# A nanobody against the helical face of an acyl-CoA binding domain

The target, acyl-CoA binding domain containing 7 from Nothobranchius furzeri (possibly one domain of it): LTETQFLMINLIIIIRIKNNKLCIFWKPTNEELLTLYGLYKQVLVGDVNTERPTVDPTGKAKWDAWQSRKGMSKDDAMATYITEANGIISKYGM

The starting nanobody: QVQLVESGGGLVQVGGSLRLSCVVSGSIFALSEVGWYRQAPGKRREMVADIAIFGLIDYAGSVKGRFTISRDNAKKTSYLQMNNVKPEDTGVYYCRLEFREEYWGQGTQVTVSS

A model of the two together, with the target as the first chain:
Amino acid sequence: LTETQFLMINLIIIIRIKNNKLCIFWKPTNEELLTLYGLYKQVLVGDVNTERPTVDPTGKAKWDAWQSRKGMSKDDAMATYITEANGIISKYGM
Amino acid sequence: QVQLVESGGGLVQVGGSLRLSCVVSGSIFALSEVGWYRQAPGKRREMVADIAIFGLIDYAGSVKGRFTISRDNAKKTSYLQMNNVKPEDTGVYYCRLEFREEYWGQGTQVTVSS
Repeated sequence: LTETQFLMINLIIIIRIKNNKLCIFWKPTNEELLTLYGLYKQVLVGDVNTERPTVDPTGKAKWDAWQSRKGMSKDDAMATYITEANGIISKYGM
Repeated sequence: QVQLVESGGGLVQVGGSLRLSCVVSGSIFALSEVGWYRQAPGKRREMVADIAIFGLIDYAGSVKGRFTISRDNAKKTSYLQMNNVKPEDTGVYYCRLEFREEYWGQGTQVTVSS
């Protein structure tokens, strides 16, 4: 199912980030990670429901990435996440 | 069910260090956003540090440079390393896990003495 595929892709990306022996150049950019993060939050939580952080640049970027997905359905966010994640996986090989 | 158990709290002198641990029961840990929050008497619970899926980390301004959050997915454990502690760091520290829903531990007391 699509949700199962979503969860499996999350685990694959987590493993690849932790284990660079599989691909010595596999290191997604912060922009790529924020894209996945925003979609991940939209899938699991739905529309942004917190105030924008005021201090930490990373906190602001995470919130903005999530907020940019406001209004996407769970199904659309999952499909988009799977497409984006597969693109990132293909870009670096393995 | 998901359970979070904090440990490592206690009394620490100003300028000292303390390491908090949060052990999570449940298979969802690796897929979850993990954080530490704190609450001083008479104040709202506030975010201290957060580590998202894929390792994006966010800190409260008051602790940035002094505290470090990390996670060990194999041990299903989140850590908060508190260095150079100040009296205003005194409070109950809660571990937070978010996967669809948020889950909280019972808290561990940290008291900074001068």

The site is mostly helical. Target Ile13, Ile14, Ile17, Leu33 and Leu36 form a hydrophobic patch, bordered by Asn10, Tyr37, Tyr40 and Tyr81. Target Lys41 and Lys62 supply positive charge, Asp56 lies in a loop, and Glu3, Leu7 and Leu44 face the binder's CDR3.

All structures and outcomes here are computed predictions, untested by experiment. Numbering is sequential along each chain. Each variant mutates the reference, the best binder so far, initially the starting nanobody.

## CDR2 and the helical face

The first variant has arginine in place of Ala52, tyrosine in place of Asp58 and histidine in place of Tyr59. Ala52 rests on target Tyr37, Asp58 lies against target Asp56 and Gly59, and Tyr59 makes a backbone hydrogen bond to Asp56. The variant comes out far behind in the prediction, with no reliable binding position. Arginine may be too large for alanine's space, though no mutation is tested alone.

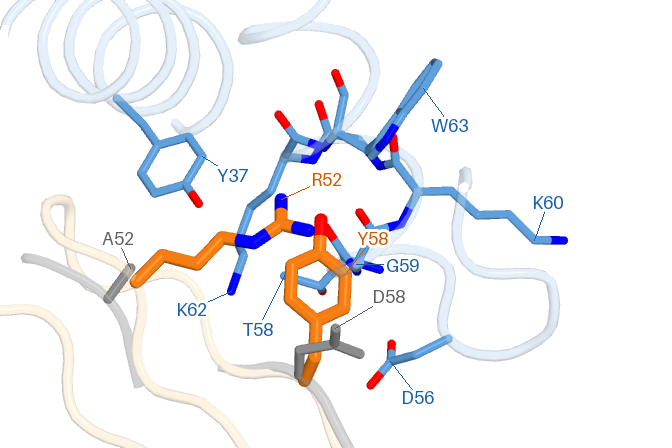
Tyrosine for Asp58 and arginine for Ala52, overlaid on the reference pose near target Tyr37, Asp56 and Lys62, with old side chains gray, new ones orange and target residues blue. The close-ups each come from a single predicted structure, whose polar contacts are dashed; a bond that most other predictions lack is treated as absent in the text.

Next come leucine in place of Asp50, which forms a salt bridge with target Lys62, and valine in place of Phe54, which covers the hydrophobic patch. Predicted binding is much weaker, and the placement is uncertain. Leucine cannot pair with a charge, and valine probably leaves much of the patch bare.

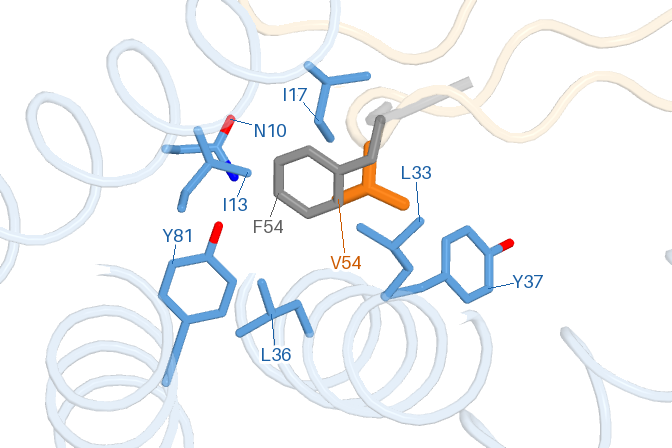
Valine for Phe54, with target Ile13, Ile17, Leu33 and Leu36.

Another variant puts valine in place of Ile53, leucine in place of Phe54 and threonine in place of Phe99. Ile53 touches target Asn10, Ile14 and Tyr40, Phe54 the patch, and Phe99 target Leu7 and Leu44. This is a far poorer predicted binder, lacking a dependable pose. Every replacement is smaller, so lost packing is a plausible cause.

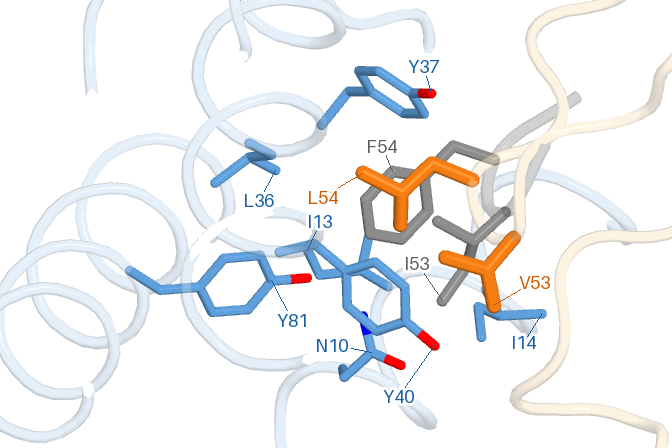
Leucine for Phe54 and valine for Ile53, with target Ile13, Ile14 and Tyr40.

## CDR1 and the polar contacts

Proline in place of Leu31 is paired with glutamate in place of Asp58. Leu31 contacts target Asn10 and Leu11, and its backbone hydrogen-bonds to Tyr40; Asp58 sits near the like-charged target Asp56. The pair is predicted to bind worse. Glu58 gains a salt bridge to target Lys62 but remains near Asp56, while Pro31 only grazes the target and loses the hydrogen bond. That loss may outweigh the new bridge.

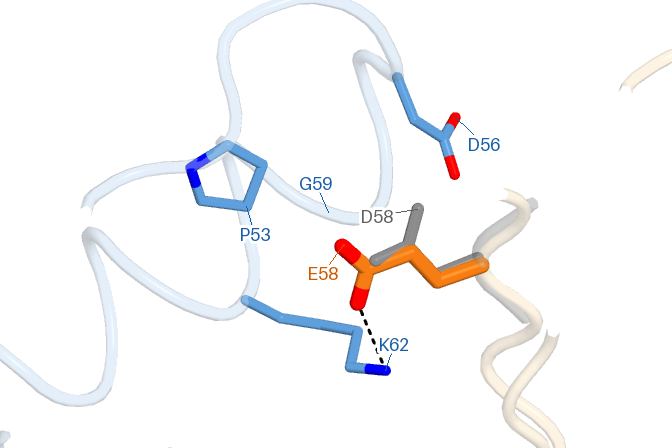
Glutamate for Asp58, with target Asp56, Gly59 and Lys62.

The next variant has phenylalanine in place of Leu31, arginine in place of Glu33 and leucine in place of Ile53. Leu31 and Ile53 both touch target Asn10, while Glu33 hydrogen-bonds to target Tyr37 and bridges Lys41 and Lys62. It falls far behind in the prediction, without a settled pose. Arginine facing the lysines is likely to be repelled, although the altered packing may also matter.

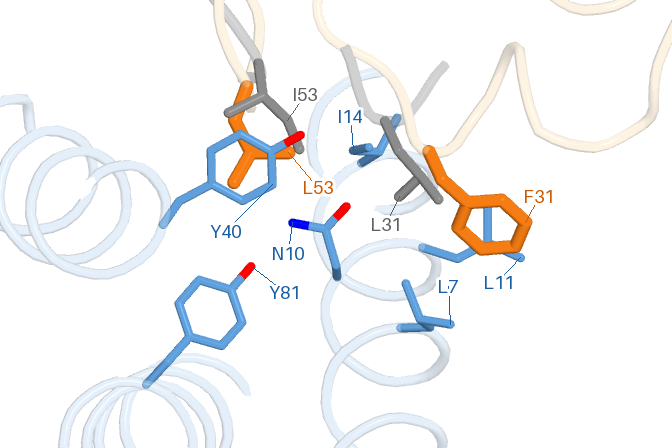
Phenylalanine for Leu31 and leucine for Ile53, with target Asn10, Leu11, Ile14 and Tyr40.

Aspartate in place of Glu33, the partner of those lysines, comes with serine in place of Asp58, beside target Asp56, and lysine in place of Arg100. Arg100 bridges target Glu3 and touches Leu44, close to positive Lys74. Predicted binding is essentially unchanged, and the reference stays. Ser58 hydrogen-bonds to target Asp56 and Lys62, and Lys100 keeps the Glu3 bridge. Asp33 holds Tyr37 but neither lysine, and binder Lys64 loses its bridge to Asp56. Gains and losses may cancel.

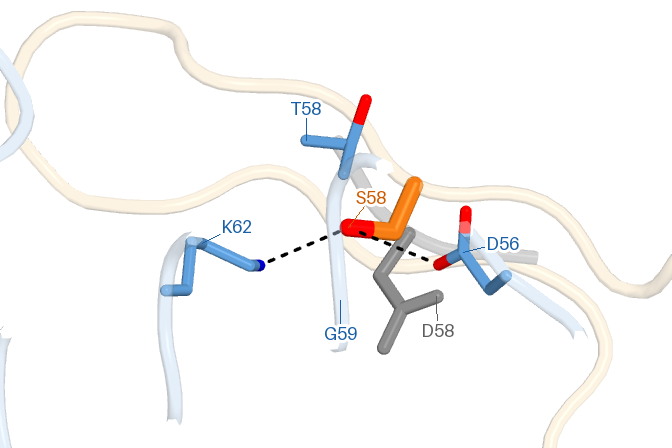
Serine for Asp58, with target Asp56, Gly59 and Lys62.

Isoleucine in place of Leu31, asparagine in place of Ala52 and leucine in place of Arg100 alter residues touching target Leu11, Tyr37 and Glu3, respectively. The variant is predicted to bind far more weakly, and its position is unresolved. Leucine cannot keep the Glu3 salt bridge, and asparagine may crowd Tyr37.

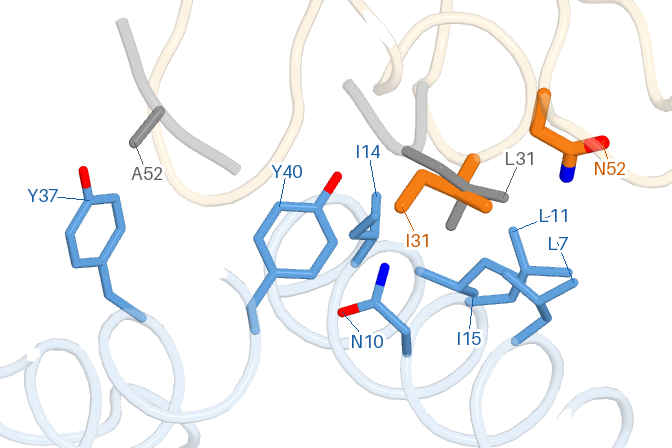
Isoleucine for Leu31 and asparagine for Ala52, with target Leu11, Tyr37 and Tyr40.

Isoleucine in place of Asp50, the partner of target Lys62, accompanies aspartate in place of Ile57, which brushes target Asp56 and Thr58. The result is a poorer predicted binder with no trustworthy pose. Negative charge moves away from a lysine and toward an aspartate, which could be unfavorable at both ends.

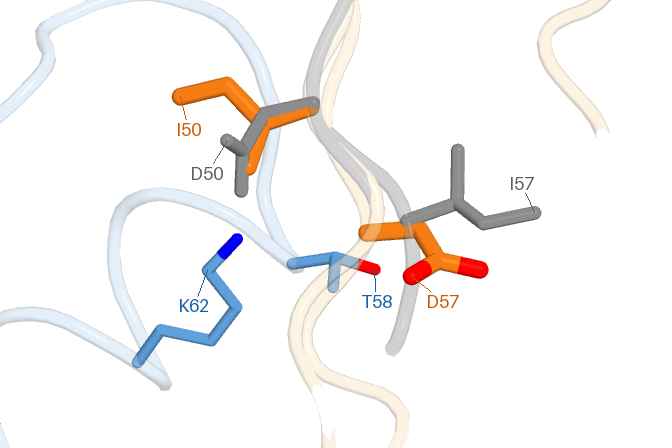
Isoleucine for Asp50 and aspartate for Ile57, overlaid on the reference pose near target Thr58 and Lys62.

## CDR3 and the flanks of the site

Glycine in place of Ala30, which scarcely meets target Leu11 and Ile14, is combined with leucine in place of Phe99, which rests on target Leu7 and Leu44. In the prediction this comes out far behind, its placement unclear. Leucine may cover less surface than the ring, or glycine may loosen CDR1.

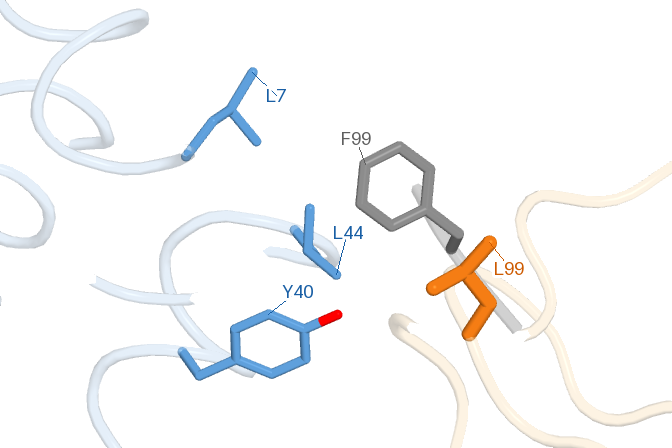
Leucine for Phe99, with target Leu7, Tyr40 and Leu44.

The following variant carries methionine in place of Leu31, glutamate in place of Asp58 and leucine in place of Arg100. The originals meet target Leu11, Asp56 and Glu3, respectively. It is predicted to bind much worse, and no pose is convincing. Plausibly, it gives up the Glu3 bridge while keeping the repulsion from Asp56.

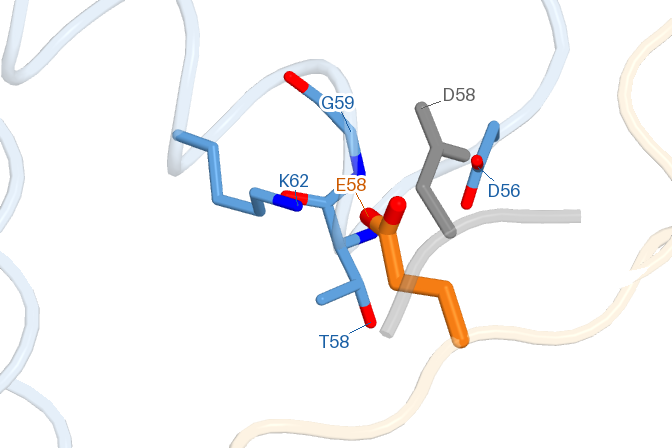
Glutamate for Asp58, with target Asp56, Thr58 and Lys62.

Tryptophan in place of Glu33, asparagine in place of Phe54 and isoleucine in place of Leu56 come together. Glu33 pairs with the target's lysines, Phe54 covers the patch, and Leu56 lies on target Leu34, Tyr37 and Lys62. A far poorer predicted binder results, with no stable placement. The loss of the acid and a small polar group on the hydrophobic patch are both likely costs.

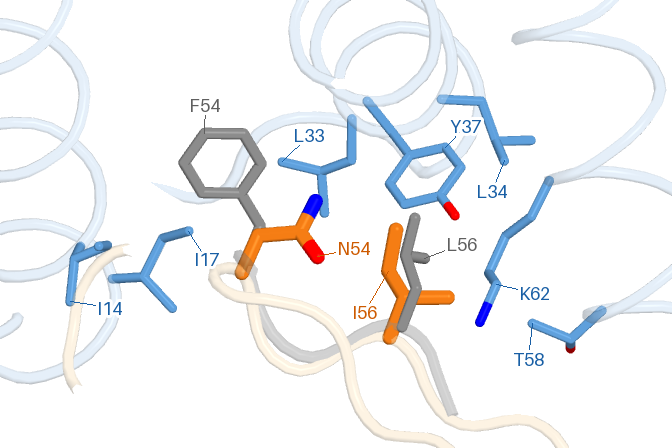
Asparagine for Phe54 and isoleucine for Leu56, overlaid on the reference pose near target Ile17, Leu33, Leu34 and Tyr37.

Alanine in place of Ile28, which has no lasting target contact, joins lysine in place of Asp58, by target Asp56, and phenylalanine in place of Arg100, by target Glu3. Predicted binding is far weaker and the pose indeterminate. Lysine might suit Asp56, but it also brings positive charge near target Lys62, and phenylalanine cannot bridge Glu3.

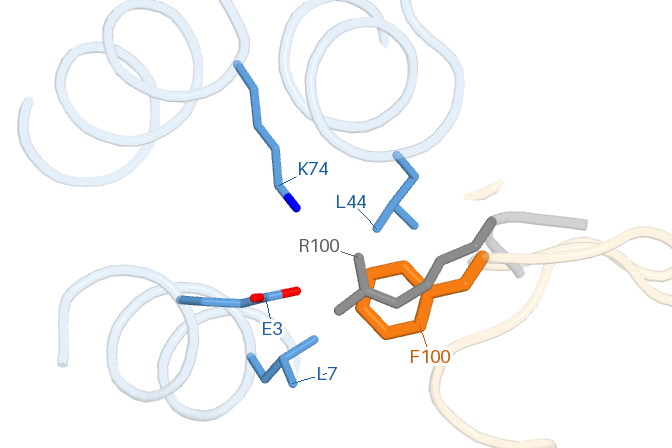
Phenylalanine for Arg100, overlaid on the reference pose near target Glu3, Leu7, Leu44 and Lys74.

## The hydrophobic patch and the Asp56 loop

One variant has tryptophan in place of Phe54, leucine in place of Tyr59 and tyrosine in place of Arg100. These positions contact the target's patch, Asp56 and Glu3, respectively. It comes out far behind in the prediction and cannot be placed reliably. Tryptophan may overfill the patch, but the missing charge at 100 is another candidate.

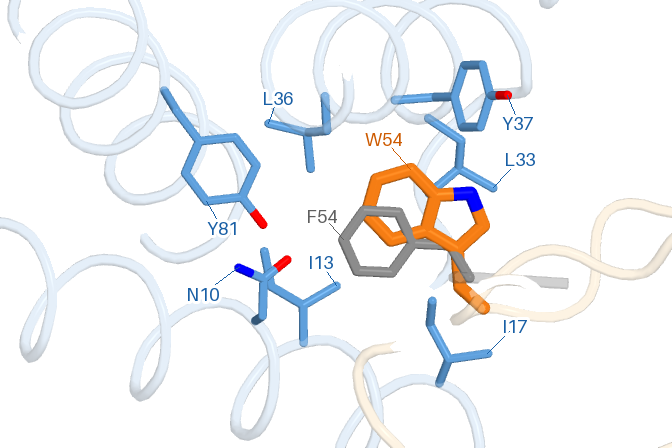
Tryptophan for Phe54, overlaid on the reference pose near target Ile13, Ile17, Leu36 and Tyr81.

Tyrosine in place of Phe54, on the patch, is paired with glutamine in place of Asp58, against target Asp56 and Gly59. This variant is predicted to bind more tightly and becomes the reference. Tyr54 keeps the hydrophobic contacts and adds hydrogen bonds to target Asn10 and Tyr81. Gln58 retains the loop contacts without the like charge. A hydroxyl that finds partners and relief of repulsion may both help; their shares cannot be separated.

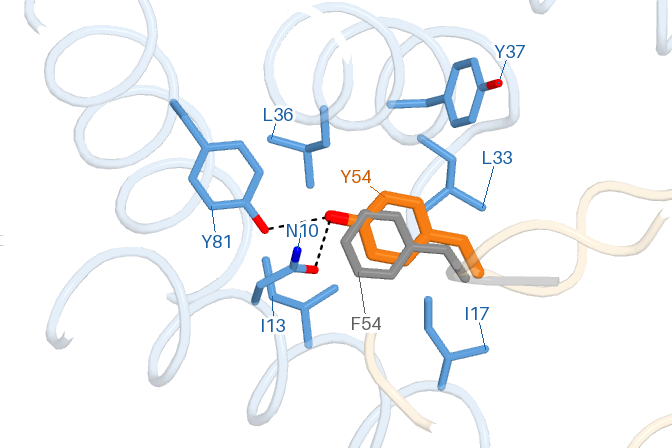
Tyrosine for Phe54, with target Asn10, Ile13, Leu36 and Tyr81.

On this background come aspartate in place of Glu33, glutamate in place of Gly55 and serine in place of Gln58. Glu33 holds target Tyr37 and Lys41, Gly55 has no persistent contact, and Gln58 leans on the Asp56 loop. The variant is a better predicted binder, and all three mutations carry forward. Asp33 keeps Tyr37 and the Lys41 bridge, while Glu55 only skims target Lys18. Ser58 hydrogen-bonds to target Asp56, Lys62 and the Gly59 backbone, and binder Leu56 gains a backbone hydrogen bond to Lys62, though Lys64 loses its Asp56 bridge. This network may explain the gain, but Asp33 and Ser58 earlier brought no net change alongside Lys100, so context probably matters.

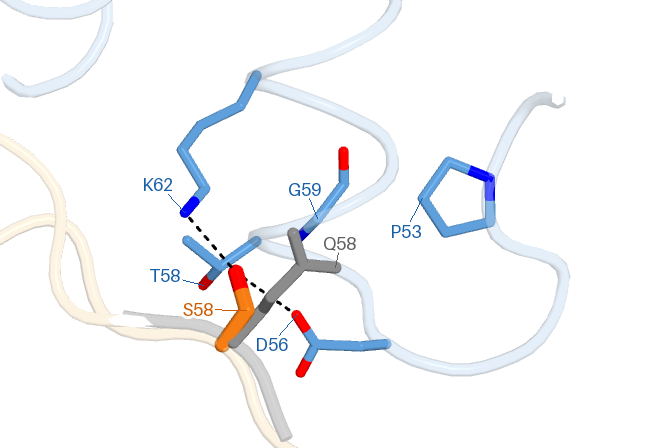
Serine for Gln58, with target Asp56, Gly59 and Lys62.

## Around Tyr37 and the lysines

The next mutations are isoleucine in place of Asp33, glutamine in place of Asp50 and asparagine in place of Ile57. The aspartates bridge target Lys41 and Lys62, respectively, and Ile57 lightly touches the target loop. The variant is predicted to bind far worse. Ile33 settles against target Tyr40, losing Tyr37 and Lys41; Gln50 keeps only a hydrogen bond to Lys62; Asn57 remains peripheral. Neutral contacts seem a poor substitute for the salt bridges.

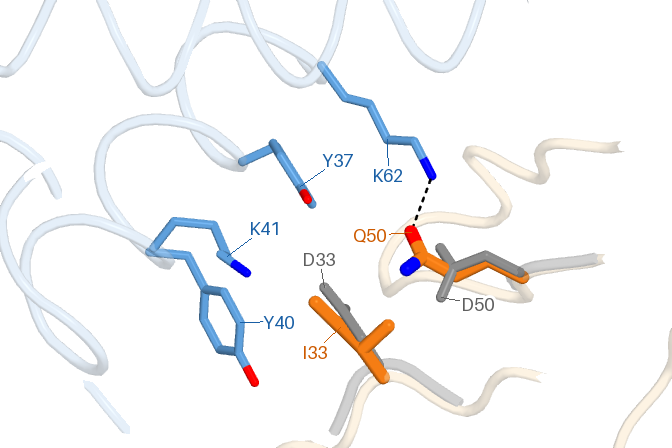
Isoleucine for Asp33 and glutamine for Asp50, with target Tyr37, Tyr40, Lys41 and Lys62.

Phenylalanine in place of Ala30, just touching target Leu11 and Ile14, accompanies tryptophan in place of Tyr54, which fills the patch and bonds to target Asn10 and Tyr81. The prediction puts this far behind, with no credible pose. Tryptophan lacks the hydroxyl, and either enlarged side chain could crowd the helices.

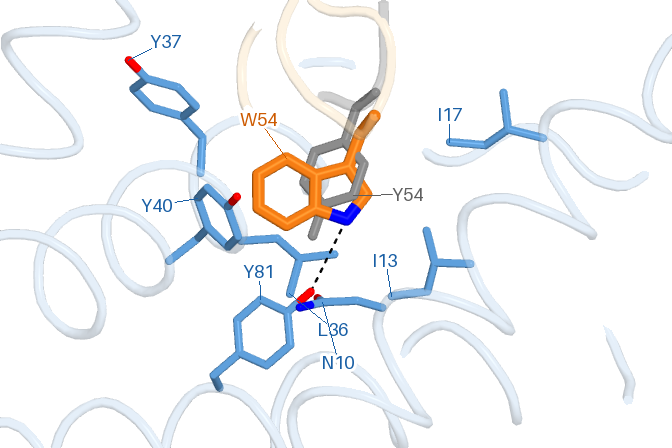
Tryptophan for Tyr54, with target Asn10, Ile13, Leu36 and Tyr81.

Lysine in place of Asp50, threonine in place of Leu56 and leucine in place of Ser58 change residues that all contact target Lys62. Leu56 also rests on target Tyr37, and Ser58 bonds to the loop. Much weaker binding is predicted, and the pose is undefined. Lys50 would face a like charge, and leucine cannot make serine's side-chain hydrogen bonds.

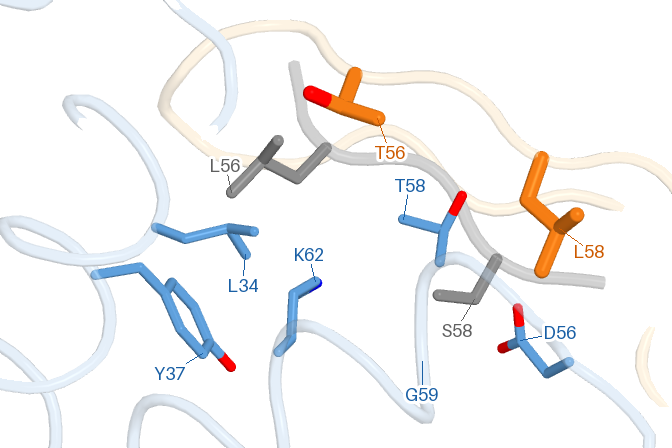
Leucine for Ser58 and threonine for Leu56, with target Tyr37, Asp56, Gly59 and Lys62.

## The whole interface

The best design carries Asp33, Tyr54, Glu55 and Ser58: QVQLVESGGGLVQVGGSLRLSCVVSGSIFALSDVGWYRQAPGKRREMVADIAIYELISYAGSVKGRFTISRDNAKKTSYLQMNNVKPEDTGVYYCRLEFREEYWGQGTQVTVSS

It is predicted to bind far better than the starting nanobody, with moderate confidence in the modelled interface.

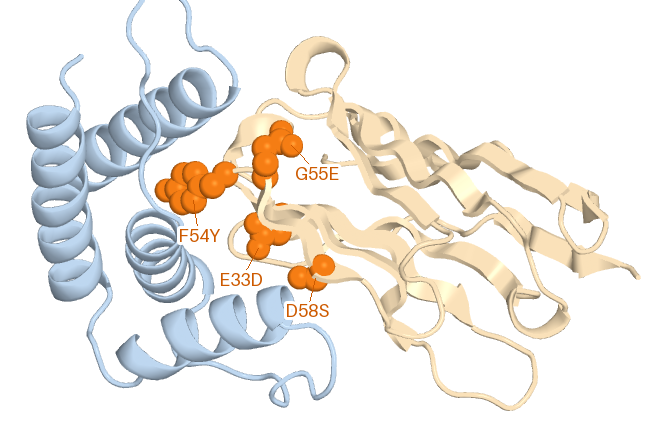
The final complex, with the target pale blue, the binder pale orange and side chains that differ from the start as orange spheres.

Because every variant combines mutations, single-position preferences are inferences. The predictions favor tyrosine at binder position 54, its ring on the hydrophobic patch and its hydroxyl reaching target Asn10 and Tyr81. They favor acids at 33 and 50 facing target Lys41 and Lys62, with binder Glu98 also bridging Lys41. Position 58 appears to suit a neutral polar residue, such as serine, beside target Asp56, and position 100 a positive one facing target Glu3.

Around these, the favored design retains binder Leu31, Ala52, Ile53, Leu56 and Phe99 for close packing. The predictions argue against smaller residues or tryptophan at 54, enlarging Ala52, shrinking Phe99, removing the charge at 100, and neutralizing or reversing the acids that face the target's lysines.